# Fitting a nanobody to a helical surface of an Hpt domain

How can a binder cover exposed hydrophobic side chains when charged ones lie right beside them? Shielding a greasy patch from water is favorable, but shielding a charge is costly unless it finds a partner. That is the problem posed by this largely helical site on an Hpt domain-containing protein from Sulfitobacter. All structures here are predicted by computer, and all outcomes are calculated at their interfaces rather than measured.

Target sequence: MNANFLAGLEKLREKFLAELSQRNASLKDAFSRLTAEDADENAIEDISWIAHKVSGSAATLGFKELGEQAARTERLILGTAGSHSADDAALRAEVTALIRLMDDPR

Starting nanobody: QLQLVESGGGLVQAGGSMRLSCAASGFSPYDVIGWHRQAPGKQRELVAKIFAAYTTYDDSVKGRFTISRDNTKNTVYLQMNSLKVEDTAVYYCAATMPVDLERVTYWGQGTQVTVSS

Computed backbone of the complex, before any changes:
């Protein structure tokens, strides 16, 4: 692997991590809106959007656990895993795990 | 390539029913598709939307309107029951998708629904 490729990859990783902090703040906000008594129904769309963006790039940049968790969260929301599983408890567990990995990406 | 085509509008008596259809070509299951309406002299307002298995309704139509999706036909339906004169409006199909860090909404041409007393 040549030095120019490695330097370019590191710049992409740094940009990804900088943006991830902002996305995690947005995710925490959407999660609080989802779990409120008068739940904001737009929160689930925002969570799905954030998970989609993270899953699209995380694994390629070396954050495989983050990418897998983001993909799991998106699939749960969209019902693509088979049986419907978008109940509050399962969704809360997946979003909580995603927040943790966005705070400490690996 | 992206296209939203509404159909099913017309004249109906109060208490009647009507079904609107939105053919949503080029959109994915990840897009939010819904119906908005604009009554004369009023702002366009959300009526109902569907995102994956989730549906959302304006309070004024809950229990009377049902949104549904047929993925084999890429079509979203709005079943409107117990229609009231106040439901008279132009109904627009809308699709919202993420583009970069923004949400972008695409609109159909609209279909007139007129409820007579």
């Amino acid at each position: 692997m040549n030095a120019n490729f490695l330097a370019g990859l590191e710049k992409l990783r740094e940009k990804f991590l900088a943006e991830l902090s902002q996305r995690n703040a947005s995710l925490k906000d959407a999660f609080s809106r989802l779990t409120a008594e008068d739940a904001d129904e737009n929160a689930i769309e925002d969570i799905s959007w954030i998970a989609h963006k993270v899953s699209g790039s995380a694994a390629t940049l070396g954050f495989k656990e983050l990418g897998e968790q983001a993909a799991r969260t998106e699939r749960l929301i969209l019902g693509t895993a088979g049986s419907h599983s978008a109940d509050d408890a399962a969704l809360r567990a997946e979003v909580t795990a995603l927040i943790r990995l966005m705070d400490d990406p690996r | 390539q992206l296209q939203l085509v509404e159909s099913g509008g017309g004249l109906v008596q109060a208490g009647g029913s009507m079904r609107l259809s939105c053919a949503a070509s080029g959109f994915s299951p990840y897009d939010v598709i819904g119906w908005h309406r604009q009554a004369p002299g009023k702002q366009r307002e959300l009526v109902a939307k569907i995102f994956a298995a989730y549906t959302t309704y304006d309070d004024s139509v809950k229990g009377r309107f049902t949104i549904s999706r047929d993925n084999t036909k890429n079509t979203v339906y709005l079943q409107m029951n117990s229609l009231k004169v106040e439901d008279t409006a132009v109904y627009y199909c809308a699709a919202t998708m993420p583009v970069d860090l923004e949400r972008v909404t695409y609109w159909g041409q609209g279909t007139q629904v007129t409820v007579s007393s």

At the start, binder Tyr30, Phe51, Ala52 and Tyr54 together cover target Ile44, Ile77 and Leu78, while binder Pro98 meets target Trp49. Binder Lys49 and Arg103 face the acidic stretch around target Glu45. Each mutant is compared with the parent sequence, meaning the best design so far.

## Mutant 1

What happens with p.Thr56Ile/p.Leu101Ile, which places isoleucine in CDR2 and CDR3?

Prediction: The mutant ranks lower, and the parent sequence stays.

Binder Thr56 hydrogen-bonds to target Glu41, while binder Leu101 only grazes target Arg23 and Trp49. Isoleucine has no hydroxyl to offer the glutamate, a plausible cost, but the mutant has no reliable bound model to confirm it.

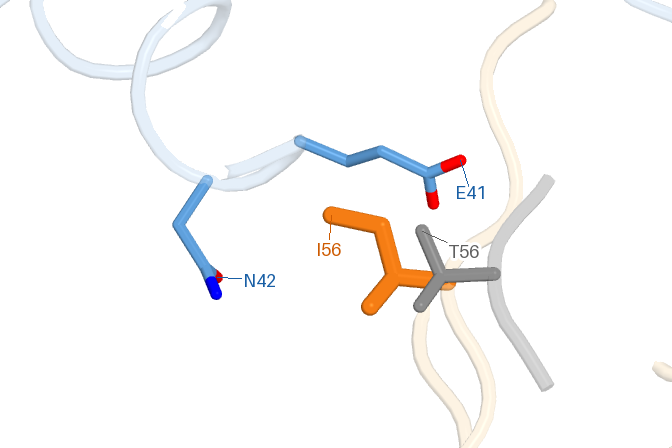
The p.Thr56Ile site, with the old side chain gray, the new one orange, and target Glu41 and Asn42 blue. Here and below, any dashes link polar atoms that lie close in one sampled model; only those that persist from model to model count as bonds in the text.

## Mutant 2

How does replacing aromatic rings in CDR1 and CDR2 through p.Tyr30Leu/p.Phe51Ser turn out?

Prediction: The calculation strongly disfavors it, and neither mutation is kept.

Binder Phe51 lies against target Ile44, Glu45, Ser48, Ile77 and Leu78, the last shared with binder Tyr30. Small, polar serine probably cannot fill that space, although the mutant's placement is uncertain and the leucine may contribute.

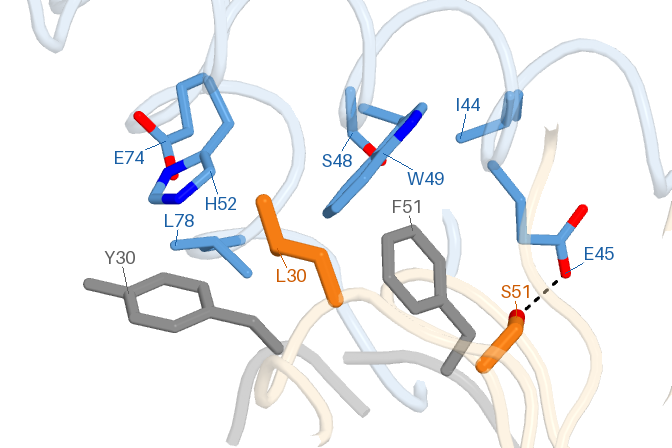
Mutations p.Tyr30Leu/p.Phe51Ser with target Ile44, Glu45, Ser48 and Leu78.

## Mutant 3

What does CDR2 make of the added bulk and charge in p.Ala52Trp/p.Tyr54Arg?

Prediction: The modelled interface improves, making this the parent sequence.

Binder Trp52 meets target Leu78, as alanine does, but offers a broader surface. Binder Arg54 keeps target Ile44 and reaches Ala81, giving up tyrosine's contacts with target Ile77 and Ala86. Elsewhere, binder Leu101 gains target Gln22, while binder Tyr30 and Phe51 lose some hydrophobic contact. The indole may compensate, but neither mutation is tested alone.

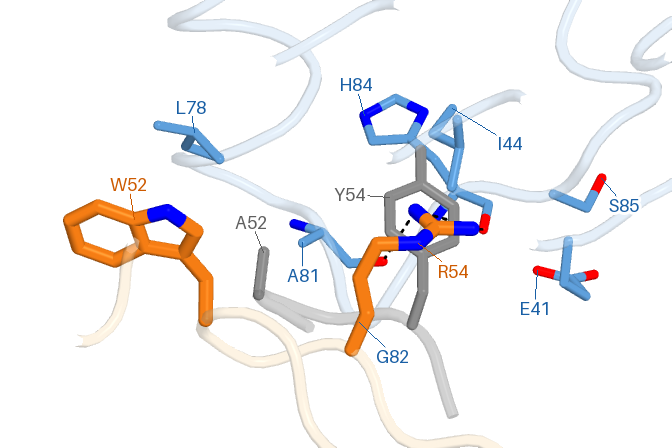
Mutations p.Ala52Trp/p.Tyr54Arg beside target Ile44, Leu78 and Ala81.

## Mutant 4

Where does p.Phe51Leu/p.Trp52Ala, shrinking neighboring CDR2 side chains, leave the design?

Prediction: It ranks about level, so the parent sequence is retained.

Binder Leu51 keeps target Glu45 and trades target Ser48 and Trp49 for Leu78, which binder Ala52 still touches. New contacts, including a salt bridge from binder Arg54 to target Glu41, may offset the lost aromatic surface.

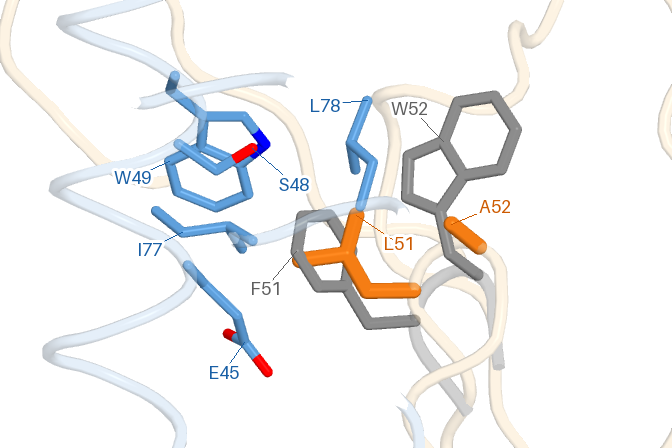
Mutations p.Phe51Leu/p.Trp52Ala near target Glu45, Trp49 and Leu78.

## Mutant 5

What follows from p.Val32Asp/p.Thr96Leu, an acid in CDR1 and a larger hydrophobe in CDR3?

Prediction: Predicted affinity is far lower, and the pair is dropped.

Binder Val32 rests against target Glu45 and Trp49, whereas binder Thr96 only brushes that tryptophan. No dependable complex emerges, but aspartate would put negative charge beside the target glutamate, so repulsion is a reasonable inference.

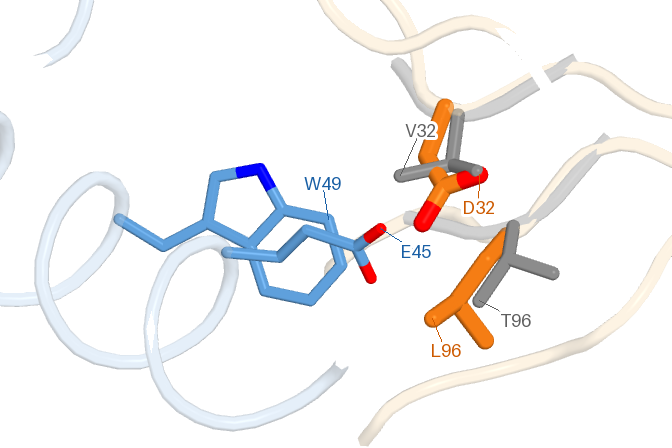
Mutations p.Val32Asp/p.Thr96Leu overlaid on the parent pose, with target Glu45 and Trp49.

## Mutant 6

How does p.Val32Ala/p.Lys49Phe fare, trimming CDR1 and making a CDR2 position aromatic?

Prediction: It underperforms badly in silico and is set aside.

Binder Lys49 forms a salt bridge with target Glu45 and a hydrogen bond with target Asn42. Phenylalanine can supply neither, and alanine offers less surface than binder Val32 to target Glu45 and Trp49. Either loss could matter, since the mutant cannot be placed reliably.

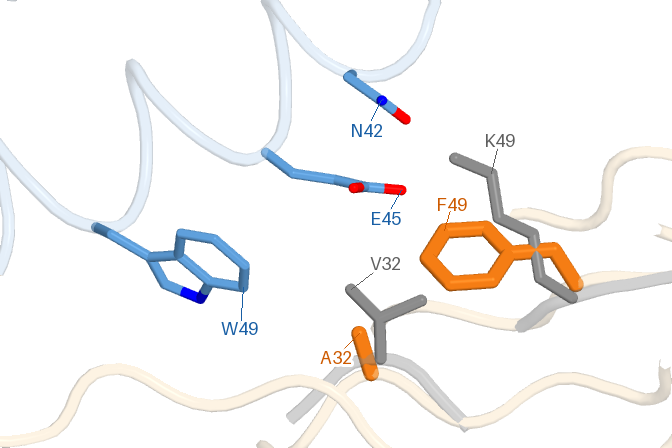
Mutations p.Val32Ala/p.Lys49Phe superimposed on the parent pose, with target Asn42, Glu45 and Trp49.

## Mutant 7

What comes of smaller residues in CDR1 and CDR3, as in p.Tyr30Ser/p.Asp100Gly?

Prediction: This mutant is favored by the calculation and becomes the parent sequence.

Binder Ser30 still touches target His52 but loses the backbone hydrogen bond to target Trp49. Binder Asp100 has no consistent partner, whereas the Gly100 backbone hydrogen-bonds to target Ser26. The nanobody repositions, bringing its Asp31 and Met97 to target Trp49 and its Trp52 to target His52, while some other contacts lapse. Glycine's flexibility may permit this fit, though the serine could matter too.

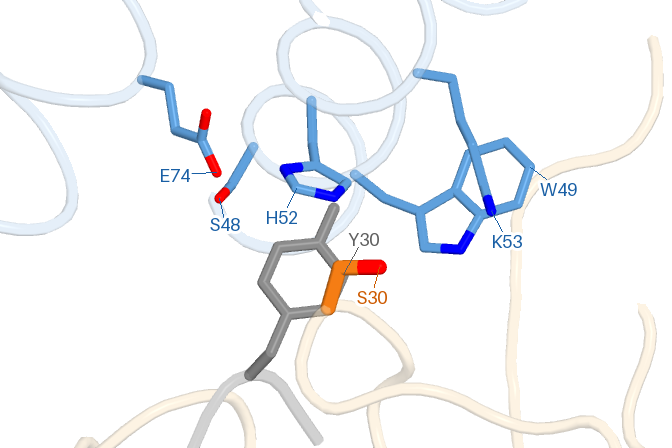
Mutation p.Tyr30Ser with target Trp49, His52 and Glu74.

## Mutant 8

What is the effect of p.Trp52His/p.Arg54Gln, a smaller ring and a neutral amide in CDR2?

Prediction: Predicted affinity is essentially unchanged, and the parent sequence stands.

The binder's new histidine keeps target Leu78 but loses target His52. Binder Gln54 touches target Ala81 in place of arginine's hydrogen bonds to target Thr80 and the Ile77 backbone. The contacts do not explain why these losses cost so little.

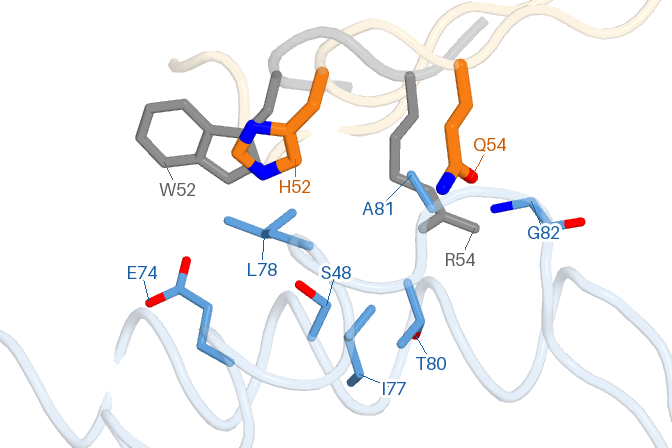
Mutations p.Trp52His/p.Arg54Gln near target Ile77, Leu78, Thr80 and Ala81.

## Mutant 9

How does the design respond to p.Ser30Arg/p.Met97Val, lengthening a CDR1 side chain and shortening one in CDR3?

Prediction: It ranks higher, and both mutations are carried forward.

Binder Arg30 keeps serine's contact with target His52, adds a hydrogen bond to it, and forms a salt bridge with target Glu74. Its backbone also bonds to target Trp49. As the pose adjusts, binder Val32 and Phe51 regain that tryptophan, while binder Val97 scarcely reaches it and Asp31 lets go. Arginine's reach and charge plausibly drive the gain, but its effect is not isolated.

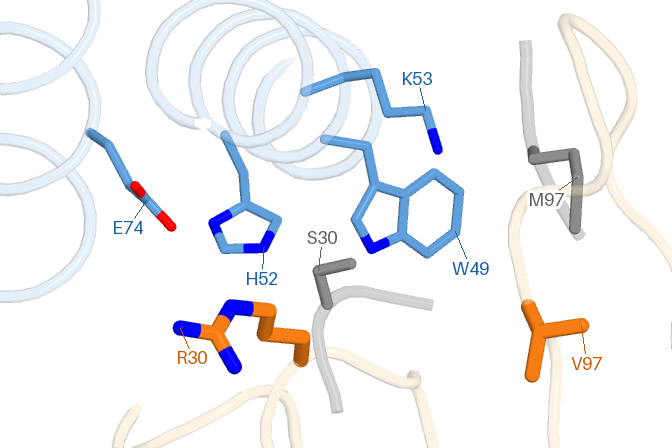
Mutations p.Ser30Arg/p.Met97Val beside target Trp49, His52 and Glu74.

## Mutant 10

What if p.Phe51Asn/p.Thr56Phe removes a phenyl ring from one CDR2 position and adds it at another?

Prediction: The mutant ranks far lower and is discarded.

Binder Phe51 covers target Glu45, Ser48 and Trp49, while binder Thr56 now only skims target Glu41. A peripheral ring probably cannot replace a central one, although there is no trustworthy pose to inspect.

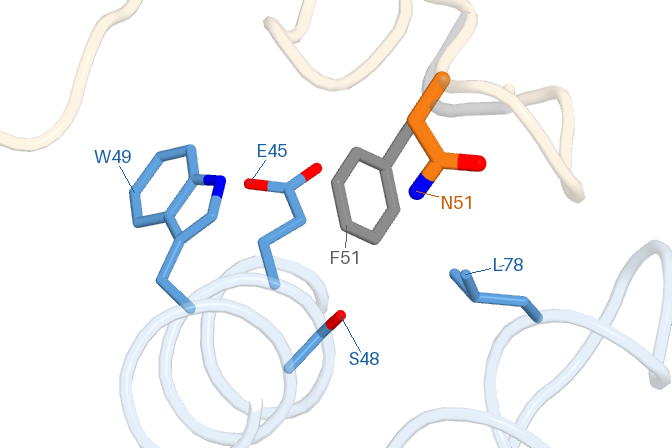
Mutation p.Phe51Asn overlaid on the parent pose, with target Glu45, Ser48 and Trp49.

## Mutant 11

What results when p.Arg54Tyr/p.Arg103His exchanges arginines in CDR2 and CDR3 for rings?

Prediction: The modelled interface deteriorates sharply, so the parent sequence remains.

Binder Tyr54 preserves the hydrogen bonds to target Ile77 and Thr80. Binder His103 keeps only target Trp49, losing target Asn42 and the salt bridges to Glu45 and Asp46. Histidine is shorter and mostly neutral, which makes position 103 the likelier cause.

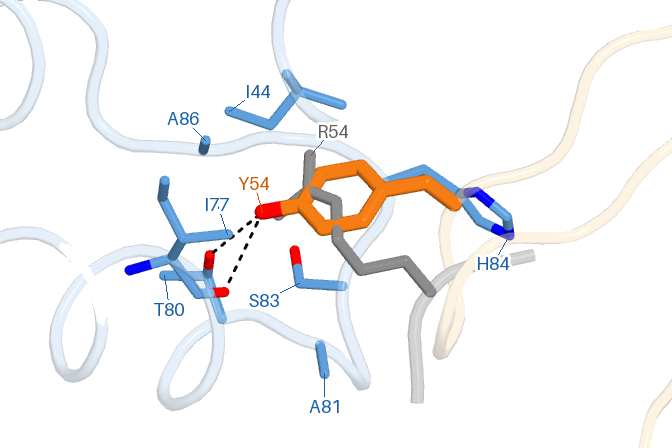
Mutation p.Arg54Tyr with target Ile44, Ile77 and Thr80.

## Mutant 12

Where does p.Gly100Met/p.Leu101Ile, at adjacent CDR3 positions, rank?

Prediction: It performs about equally in silico and is not adopted.

Binder Gly100 has no persistent contact by now, and methionine only brushes target Gln22 and Arg23. Binder Ile101 keeps the glutamine but loses the arginine, while binder Ala53 gains target Ala81. This edge seems to accommodate modest nonpolar changes.

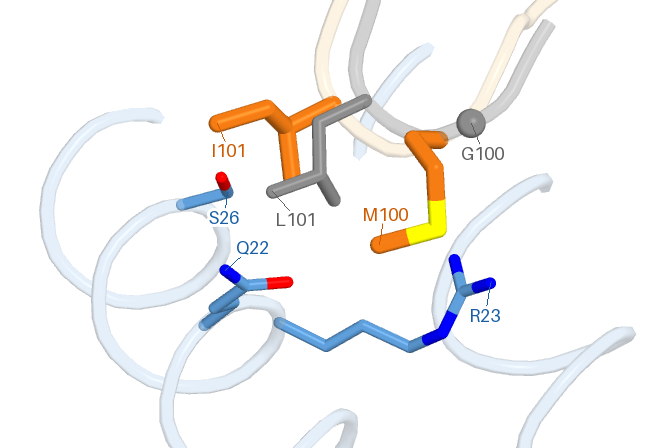
Mutations p.Gly100Met/p.Leu101Ile near target Gln22, Arg23 and Ser26.

## Mutant 13

What does p.Arg54Tyr/p.Leu101Asp do, with a ring in CDR2 and an acid in CDR3?

Prediction: Predicted affinity is much lower, and neither mutation is retained.

Binder Asp101 forms a salt bridge with target Arg23, replacing leucine's packing against target Gln22 and Arg23. Binder Tyr54 lacks the hydrogen bond to target Thr80, and binder Arg103 loses target Asn42 and its bridge to Glu45. The new ion pair apparently fails to repay these losses.

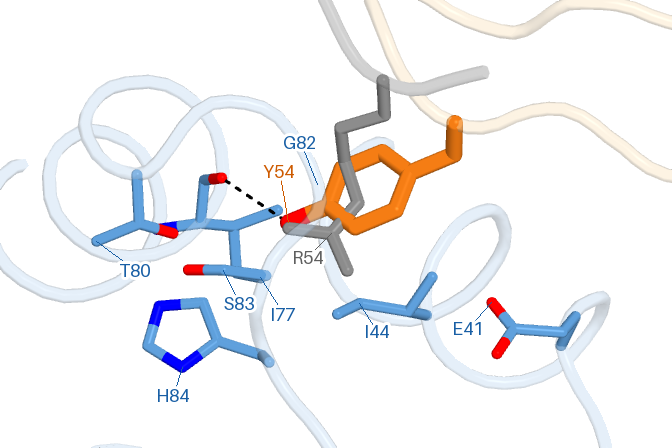
Mutation p.Arg54Tyr beside target Ile44, Ile77, Thr80 and Gly82.

## Mutant 14

How does p.Phe51Leu/p.Pro98Arg compare, with less bulk in CDR2 and more charge in CDR3?

Prediction: The calculation disfavors it, leaving the parent sequence in place.

Binder Arg98 keeps target Trp49 and adds a salt bridge to target Asp46, while binder Leu51 trades target Ser48 and Trp49 for Leu78. The nanobody shifts, costing its Arg30 and Val32 their hold on target Trp49, and its Lys49 the bond to target Asn42. Since Leu51 is tolerated in mutant 4, losing proline's rigidity may be responsible.

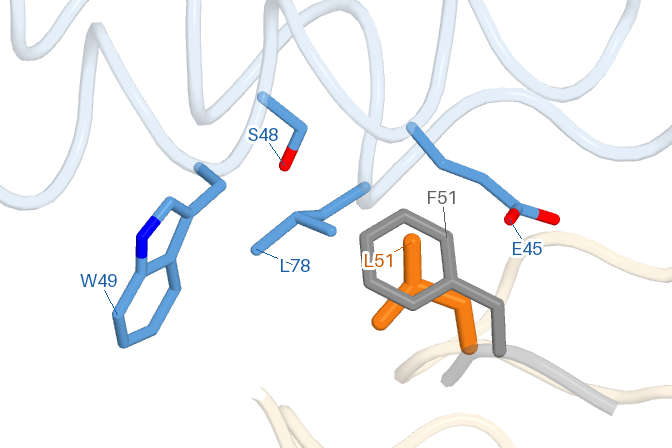
Mutation p.Phe51Leu with target Glu45, Ser48, Trp49 and Leu78.

## Mutant 15

What about p.Phe51Trp/p.Arg103Gly, enlarging a CDR2 ring and removing a CDR3 side chain?

Prediction: This pair underperforms by a wide margin in silico and is dropped.

Glycine cannot reproduce the salt bridges from binder Arg103 to target Glu45 and Asp46, and tryptophan may crowd the space binder Phe51 fills beside target Ser48. Without a credible bound structure, both explanations remain open.

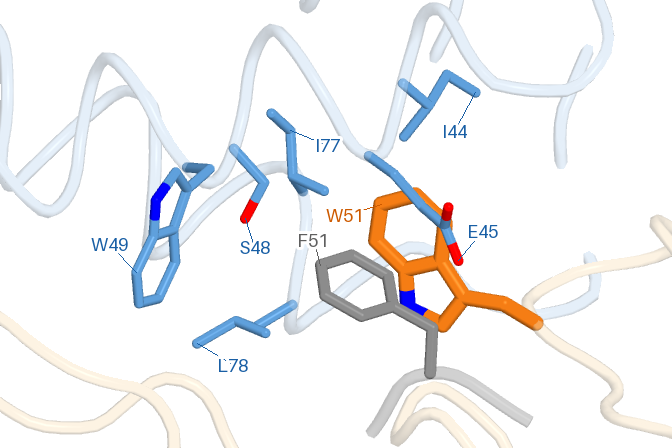
Mutation p.Phe51Trp among target Ile44, Glu45, Ser48 and Trp49.

## Mutant 16

How do the shorter CDR2 side chains of p.Phe51Val/p.Arg54His perform?

Prediction: The mutant is heavily disfavored by the calculation and goes no further.

Valine is hydrophobic but may be too short to span target Glu45, Ser48 and Trp49 as binder Phe51 does. Histidine may likewise miss the bonds from binder Arg54 to target Ile77 and Thr80. The modelled pose is too uncertain to tell.

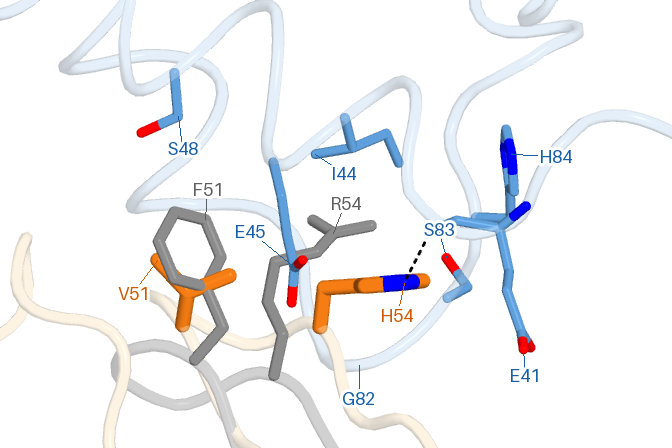
Mutations p.Phe51Val/p.Arg54His near target Glu41, Ile44, Glu45 and Ser48.

## Mutant 17

What follows from p.Arg54Gln/p.Pro98Leu, an amide in CDR2 and a branched hydrophobe in CDR3?

Prediction: It ranks far below the parent sequence, which is kept.

Binder Pro98 sits against target Trp49, and binder Arg54 bonds to target Ile77 and Thr80, but their replacements cannot be located with confidence. Because Gln54 is tolerated in mutant 8, albeit in another background, suspicion falls on losing the proline, which may shape CDR3.

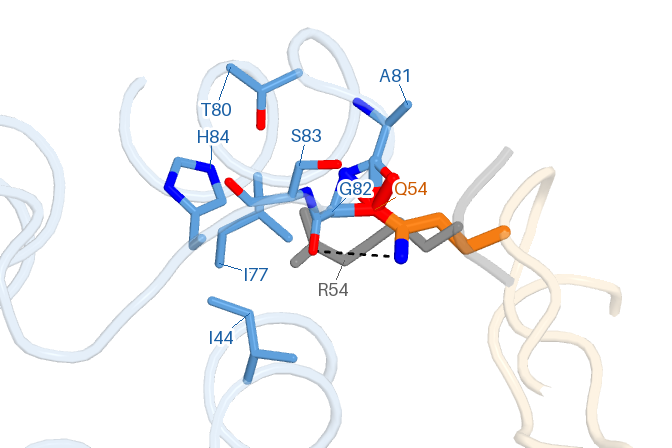
Mutation p.Arg54Gln with target Ile44, Ile77, Thr80 and Ala81.

## What the predictions favor at this site

Mutant 9 is the best overall, ranking far above the start with a moderately confident predicted interface. It carries p.Tyr30Arg/p.Ala52Trp/p.Tyr54Arg/p.Met97Val/p.Asp100Gly.

Final nanobody: QLQLVESGGGLVQAGGSMRLSCAASGFSPRDVIGWHRQAPGKQRELVAKIFWARTTYDDSVKGRFTISRDNTKNTVYLQMNSLKVEDTAVYYCAATVPVGLERVTYWGQGTQVTVSS

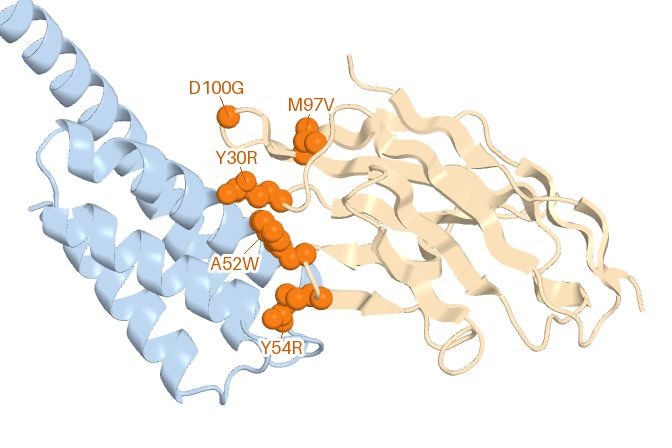
The whole final complex, with the target pale blue, the binder pale orange, and side chains that differ from the start as orange spheres.

Because the mutations come in pairs, preferences at single positions are inferences. The predictions favor long, positive side chains facing the target's acids: binder Lys49 and Arg103 at the target's Glu45 and Asp46 patch, and binder Arg30 at target Glu74 and His52. Around target Trp49, they favor nonpolar packing from a compact valine at binder position 32, phenylalanine at 51 and proline at 98. Leucine can serve at 51 in at least one setting.

Binder positions 52 and 100 appear more permissive. Arginine at 54 suits the target's helix end and adjoining loop, though glutamine can be tolerated, and 101 accepts leucine or isoleucine. The calculations argue against acids at binder positions 32 and 101, small or polar residues at 51, replacing Pro98, and removing the positive charge at 49 or 103. They also disfavor adding a salt bridge at the expense of existing contacts around target Glu45 and Trp49.